The starting design is a 70-residue minibinder with a long opening loop and three helices. Its target is a tetratricopeptide repeat protein from a Candidatus Lokiarchaeota archaeon.

Target: MTNEIDSLKNILKQNNKDIDIWIKLGYAYIQNLEYIKAIGAYNEALKLNPEDAINWHNLGYVYYEIEAYDKAIIALNEAIKINPKLAISWRELSSIYNDIENFEKAIETSKKALEINDRDECIWTNLGSAYYNTKQYDKAITSLKKALEIVPNLKFTEKVLKLAENAKKAKFGSKF

Starting design: MEYIFDGRWTSGDKRLRRRAVKLYHRLKERLAKDPGNKKILAVIEKMFAVLSKPSDPDEFEELIELAERV

Backbone model:
Amino acid sequence: MTNEIDSLKNILKQNNKDIDIWIKLGYAYIQNLEYIKAIGAYNEALKLNPEDAINWHNLGYVYYEIEAYDKAIIALNEAIKINPKLAISWRELSSIYNDIENFEKAIETSKKALEINDRDECIWTNLGSAYYNTKQYDKAITSLKKALEIVPNLKFTEKVLKLAENAKKAKFGSKF
Amino acid sequence: MEYIFDGRWTSGDKRLRRRAVKLYHRLKERLAKDPGNKKILAVIEKMFAVLSKPSDPDEFEELIELAERV
Repeated sequence: MTNEIDSLKNILKQNNKDIDIWIKLGYAYIQNLEYIKAIGAYNEALKLNPEDAINWHNLGYVYYEIEAYDKAIIALNEAIKINPKLAISWRELSSIYNDIENFEKAIETSKKALEINDRDECIWTNLGSAYYNTKQYDKAITSLKKALEIVPNLKFTEKVLKLAENAKKAKFGSKF
Repeated sequence: MEYIFDGRWTSGDKRLRRRAVKLYHRLKERLAKDPGNKKILAVIEKMFAVLSKPSDPDEFEELIELAERV
């Protein structure tokens, strides 16, 4: 990893207009947990080609990792503008919107991601979590069970499912 | 899609991972001030092996506990 980063940096000293090397450097920095440096590399790549959905996505991912939510949303929306079928960008948006408690947008973006890839257990969990936090317990339970059907034993998903089931039970337990 | 990062994690898992990454960087700073500390180095190496790639989110809590104890 470090040797790969040094090699890529040396190539860029000789030719700093090679977009593929900037992309590789950004990705290597992500893998090396050096998120600020990854941002720098992706910005250089985007200066050379601003119409690259993958680079916008990766930039948004790194901004999310450092909790720069506004910048993450901007970058992910640029990725989606270029490639509206990029399900992983929609999923990252849904995760961000859950984190900042904009549950209506978390639901909206989760549904968009599911239109593209309905076999991603993390999107189903994000949707179910947003439904739980808006007290739509039946929809939450359905979504969370779908996630567990795809991948069993997801600890976070099971936790939210139990919370949603308990909340539904408490709501209807006073019905009589 | 070459060079696209996808950890495939829920928002809850990502929050745990971010905490583990912060602890990892704190341990690296401690090691720089105490470079012969084999216990810190061993924990750093274990954390990096998990955190540097897409990984099972169940490992993140274990890493946090390990990092906090050393």

The binder's loop stretches across the target's helices, with binder Y3, I4 and F5 against a largely nonpolar surface. Helix 1 presents lysines and arginines to target E65, E67, E92 and D99, helix 2 rests on target L33, and helix 3 reaches target K155.

Every structure and binding effect here comes from computation, not experiment. Each design is compared with the working design, the best one so far.

## Design 1: R17E

Problem: Binder R17, in helix 1, hydrogen-bonds to target Y35 and forms a salt bridge with E65. Would R17E be predicted to bind less well than the starting design?

Solution: Yes, far less well, and no reliable pose emerges. A negative charge facing target E65 probably turns attraction into repulsion. The swap is dropped.

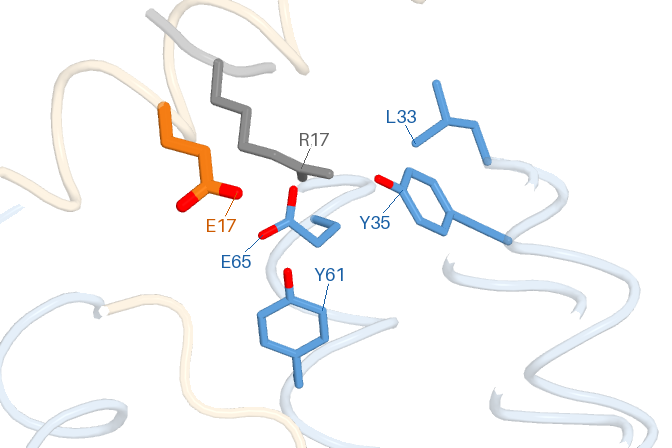
R17E near target Y35 and E65, with the old side chain gray, the new one orange and target residues blue. Here and below, any dashes link polar atoms that lie close in one sampled model; only those that persist from model to model count as bonds in the text.

## Design 2: F48P

Problem: Binder F48, in helix 2, lies against target N32 and L33. True or false: F48P is predicted to bind less tightly.

Solution: True. Proline keeps target L33 but loses N32. It offers less surface and lacks a backbone NH, so it may also disturb the helix. F48 stays.

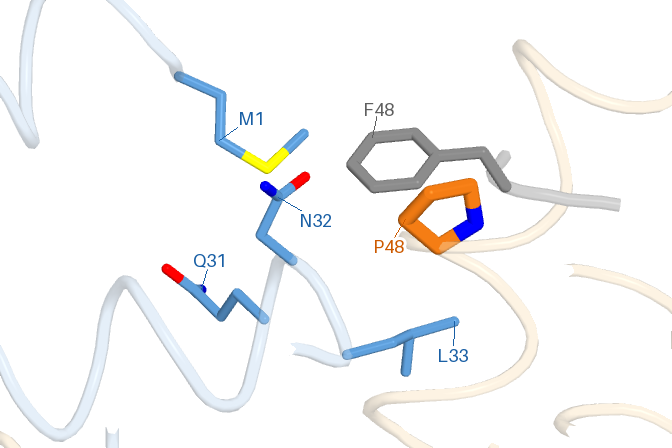
F48P near target Q31, N32 and L33.

## Design 3: K14R

Problem: Binder K14, in helix 1, leans on target Y64 and pairs with E65 and E92. Is predicted binding increased, decreased or unchanged by K14R?

Solution: Increased. Arginine keeps those contacts, adds packing against target Y61 and hydrogen-bonds to its backbone. Its broad, charged tip likely serves more partners than lysine's can. This becomes the working design.

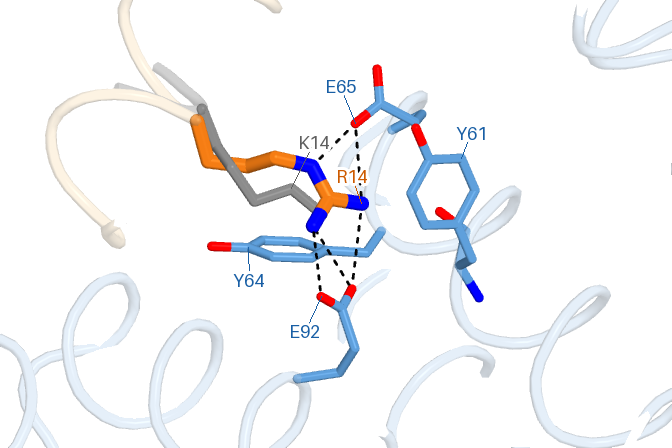
K14R among target Y61, Y64, E65 and E92.

## Design 4: I4L, F5W, D58N

Problem: In the binder's loop, I4 contacts target I54, H57 and I88, while F5 sits against Y27, I30, Q31 and Y61. Binder D58, in helix 3, touches target K155. Do I4L, F5W and D58N together reduce predicted binding?

Solution: No, they increase it. Leucine and tryptophan keep the old contacts, and tryptophan adds a hydrogen bond to target Y61. Asparagine gains one to the backbone of target N153. Both new donors plausibly help, though no swap is tested alone. All three carry forward.

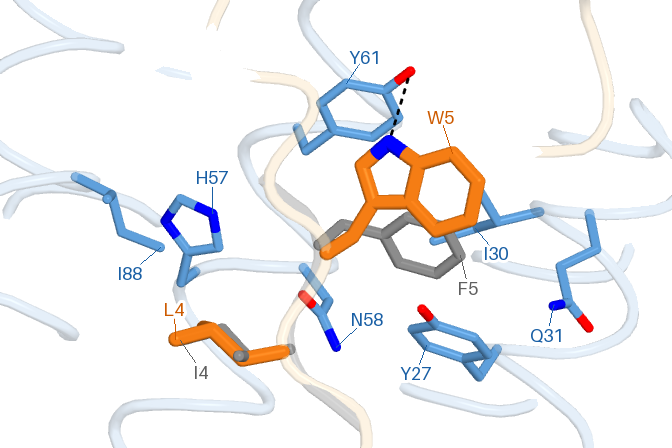
F5W and I4L beside target Y27, I30, H57, Y61 and I88.

## Design 5: R8A, Y24K

Problem: Binder R8, in the loop, bonds to the backbone of target R119, touches D120 and pairs with E121. Binder Y24, in helix 1, rests on target L33. Does predicted affinity rise or fall with R8A and Y24K?

Solution: It falls sharply. Alanine loses arginine's contacts. Lysine still reaches target L33, but neighboring binder H25 lets go of it. Either disruption could be responsible, and both swaps are discarded.

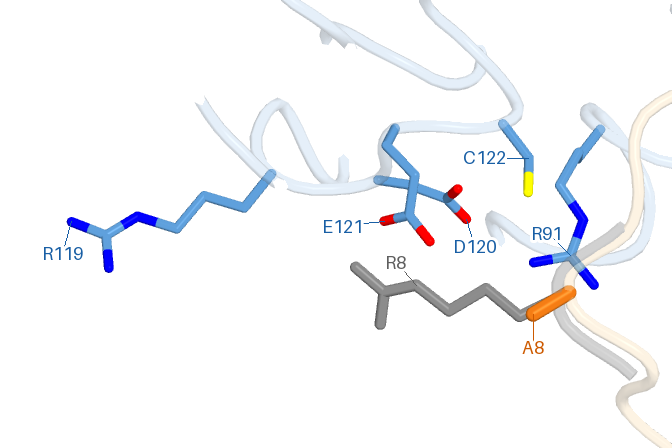
R8A near target R119, D120 and E121.

## Design 6: T10S, S11A

Problem: Binder T10, ending the loop, touches target C122, T125 and F156. Binder S11, starting helix 1, touches target S95 and bonds to N126 through its backbone. Would T10S with S11A be expected to bind less well?

Solution: No, the prediction improves. Serine gives up target F156, alanine keeps its predecessor's contacts, and binder N58 gains a bond to the backbone of target K155. The local contacts don't explain the gain, though alanine may favor the helix. Both swaps are kept.

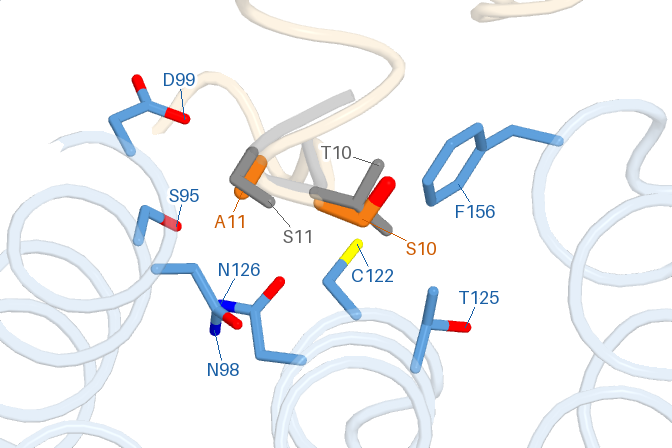
T10S and S11A near target S95, C122, T125, N126 and F156.

## Design 7: R8M, R18F, F48M

Problem: Binder R8 pairs with target E121, and binder F48 touches target N32. Binder R18, in helix 1, lies along target Y64, E65 and E67 and pairs with D99. True or false: R8M, R18F and F48M together weaken predicted binding.

Solution: True, by a wide margin. M48 contacts target N32 and L33, and F18 preserves the packing, but both salt bridges vanish. Removing positive charge from this acidic surface is the likely cost. None is kept.

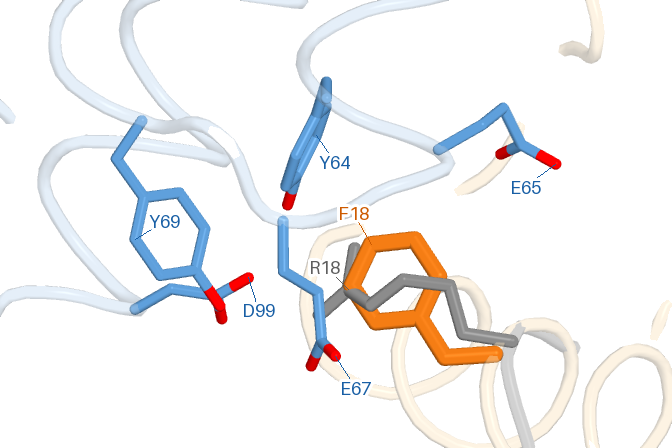
R18F near target Y64, E65, E67 and D99.

## Design 8: D6A, G7P, W9Y, R17H

Problem: In the binder's loop, D6 touches target I88 and pairs with R91, G7 grazes R91, and W9 rests on Y61. Binder R17 bonds to target Y35, Y61 and E65. Classify the predicted effect of D6A, G7P, W9Y and R17H on binding.

Solution: Increased. Alanine loses the salt bridge and tyrosine makes only glancing contact, but proline settles against target Y61 and bonds to R91 through its backbone, perhaps stiffening the loop. Histidine hydrogen-bonds to target E65 without the repulsion suspected for glutamate. Credit can't be divided, and all four join the working design.

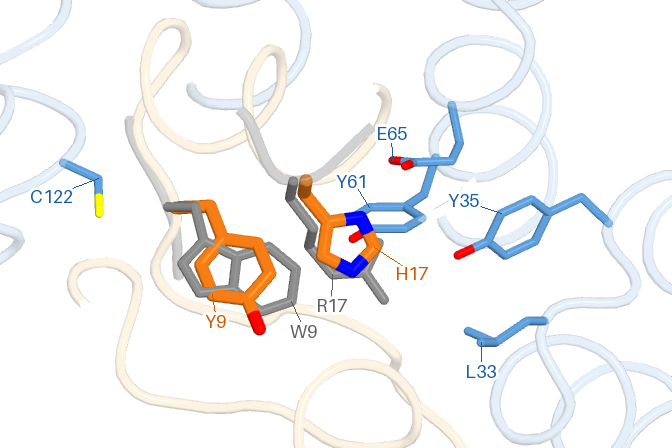
R17H and W9Y near target Y35, Y61, E65 and C122.

## Design 9: K22E

Problem: Binder K22, in helix 1, forms a salt bridge with target E67. Does K22E reduce predicted binding?

Solution: No, it holds about level. Glutamate makes no lasting contact, suggesting this bridge contributes little, perhaps because the side chain can turn toward solvent. K22 stays.

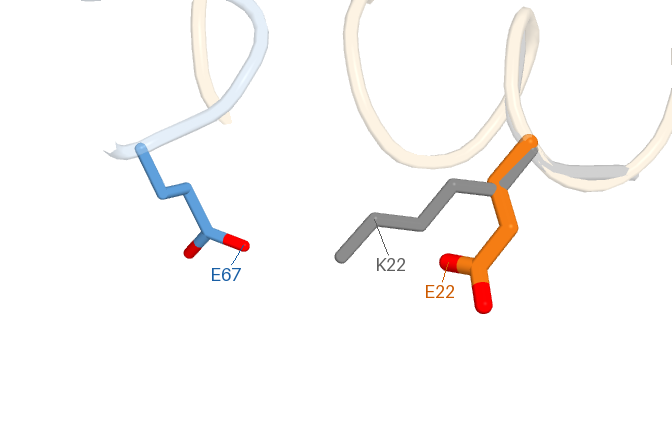
K22E near target E67.

## Design 10: E61N

Problem: Binder E61, in helix 3, only brushes target K155. Does E61N gain or lose predicted affinity?

Solution: Neither, to any clear degree. Asparagine has no stable partner, and there was probably little to lose. The working design stands.

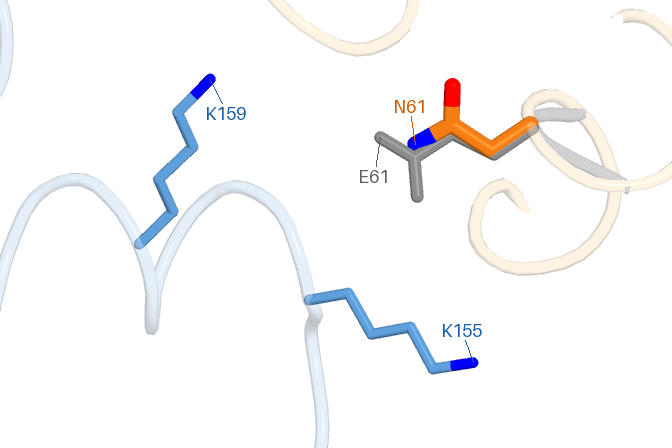
E61N near target K155 and K159.

## Design 11: Y3L, R18N, L51F

Problem: Binder Y3, in the loop, covers target I23, K24 and Y27. Binder R18 touches target E65 and E67 and pairs with D99, while binder L51, in helix 2, meets target L33. Would Y3L, R18N and L51F be predicted to bind less well?

Solution: Yes. L3 and F51 keep the same partners. Asparagine bonds to the backbone of target E65 but loses D99. That missing bridge is a plausible cause, as in design 7, though neither design isolates it. The swaps are dropped.

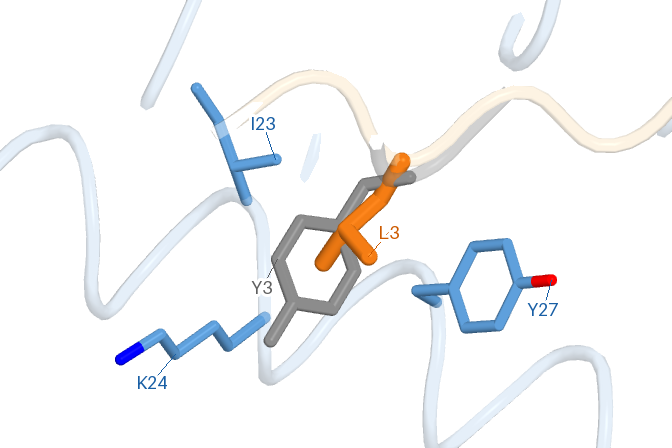
Y3L against target I23, K24 and Y27.

## Design 12: E2Y, R8K, E61G

Problem: Binder E2, in the loop, grazes target I54, and binder E61 grazes target K155. Binder R8 engages target R119, D120 and E121. True or false: E2Y, R8K and E61G give a weaker predicted binder.

Solution: False; it is roughly equal. Y2 and G61 make little or no contact. Lysine keeps only the bridge to target E121, suggesting that charge is arginine's main contribution here. Nothing carries forward.

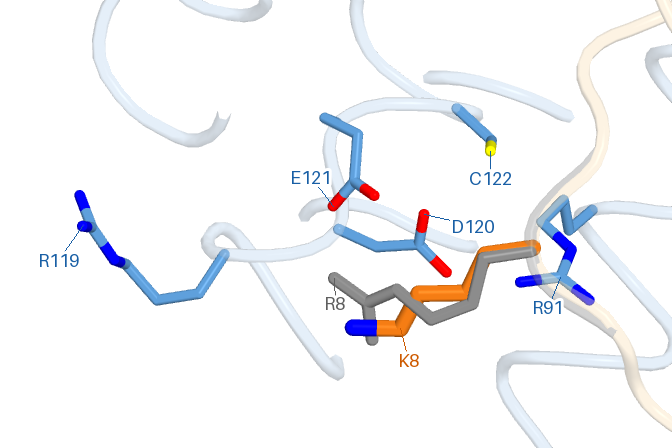
R8K near target R119, D120 and E121.

## Design 13: W5Y, A6D, R8K, E62D

Problem: Binder W5 sits against target Y27, I30 and Q31 and hydrogen-bonds to Y61. Binder A6 touches target I88, binder R8 pairs with target E121, and binder E62, in helix 3, has no regular partner. How would you classify the predicted effect of W5Y, A6D, R8K and E62D?

Solution: Binding decreases. Tyrosine loses target Q31 and the Y61 bond. D6 regains its bridge to target R91, but binder P7 loses its bond there. K8 still pairs with target E121, and D62 remains free. Since design 12 tolerated R8K, positions 5 and 6 seem likelier causes. All four are discarded.

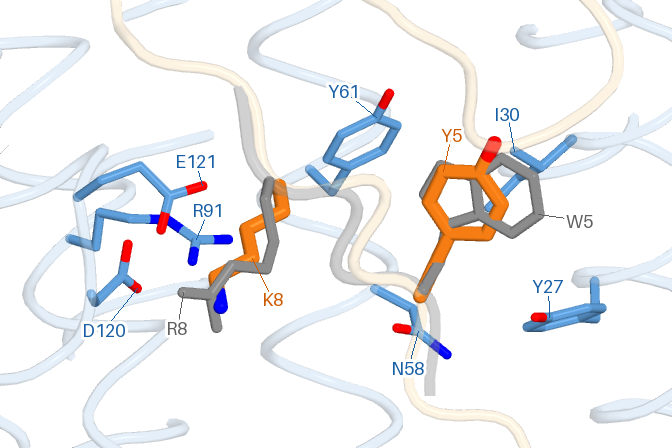
W5Y and R8K near target Y27, I30, Y61 and E121.

## Design 14: R15A, V21Y, F48I, S52H

Problem: In the binder's helix 1, R15 pairs with target D99 and V21 touches Y35. In helix 2, F48 contacts target N32 and L33, and S52 skims Q31 and L33. Do R15A, V21Y, F48I and S52H reduce predicted binding?

Solution: Yes. Tyrosine adds target L33, but A15 and I48 lose hold of the target and H52 only skims it. The lost bridge and packing probably outweigh the addition. None is kept.

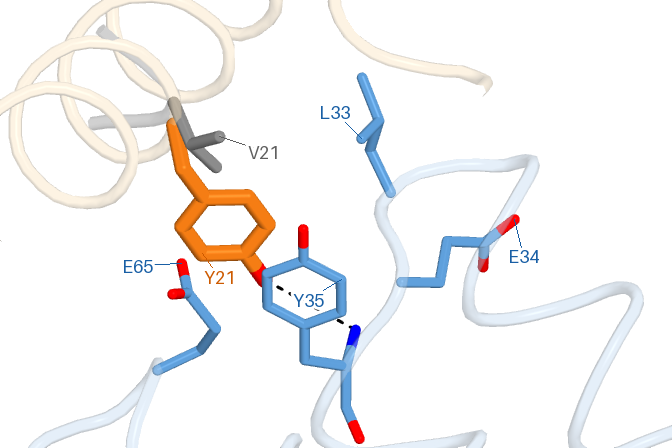
V21Y near target L33 and Y35.

## Design 15: L4E, P7G, L51V, N58T

Problem: Binder L4 contacts target I54, H57 and I88, and binder P7 engages target Y61 and R91. Binder L51 meets target L33, while binder N58 bonds to the backbone of target N153 and K155. Is predicted affinity gained or lost with L4E, P7G, L51V and N58T?

Solution: Lost, heavily. Glutamate leaves the nonpolar patch, glycine gives up proline's contacts, and threonine loses both bonds, though valine keeps target L33. Binder Y3 shifts to target I88. Added charge and flexibility may together dislodge the loop. The swaps are dropped.

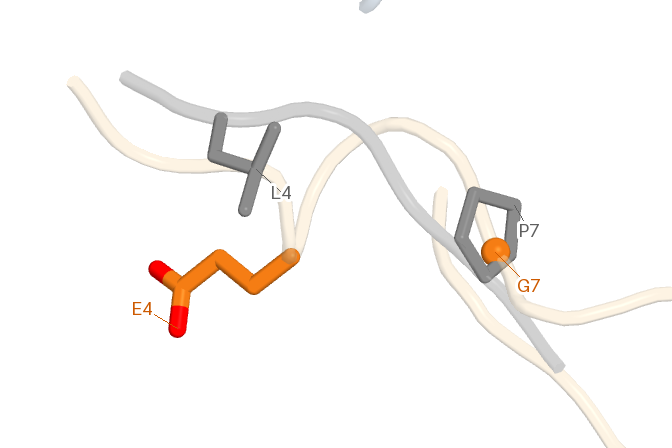
L4E and P7G, with the old binder overlaid on the new pose and no target residue near enough to draw.

## What the target wants

Design 8 is the best overall, with a confidently modelled interface and predicted binding far better than the start. It carries I4L, F5W, D6A, G7P, W9Y, T10S, S11A, K14R, R17H and D58N.

Final design: MEYLWAPRYSAGDRRLHRRAVKLYHRLKERLAKDPGNKKILAVIEKMFAVLSKPSDPNEFEELIELAERV

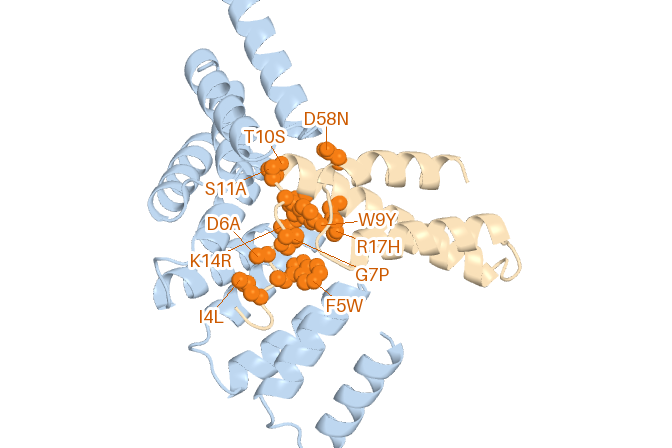
The final complex, with the target pale blue, the binder pale orange and changed side chains as orange spheres.

The predictions favor a loop anchored by nonpolar side chains: binder Y3 on target I23 and Y27, leucine at 4 between target I54 and I88, tryptophan at 5 bonding to target Y61, and proline at 7. Small residues suit binder positions 6, 10 and 11.

They also favor positive charge toward the target's acids: arginine or lysine at binder position 8 for target E121, arginine at 14 for E65 and E92, and arginines at 15 and 18 for D99. Histidine is accepted at binder position 17. Binder Y24, H25, F48 and L51 surround target L33, and binder N58 donates hydrogen bonds to the target backbone. Binder positions 2, 22 and 61 appear tolerant.

The clearest things to avoid are glutamate at binder position 17 and proline at 48. On evidence from combined swaps, the predictions also disfavor an acid at 4 and loss of positive charge at 8, 15 or 18.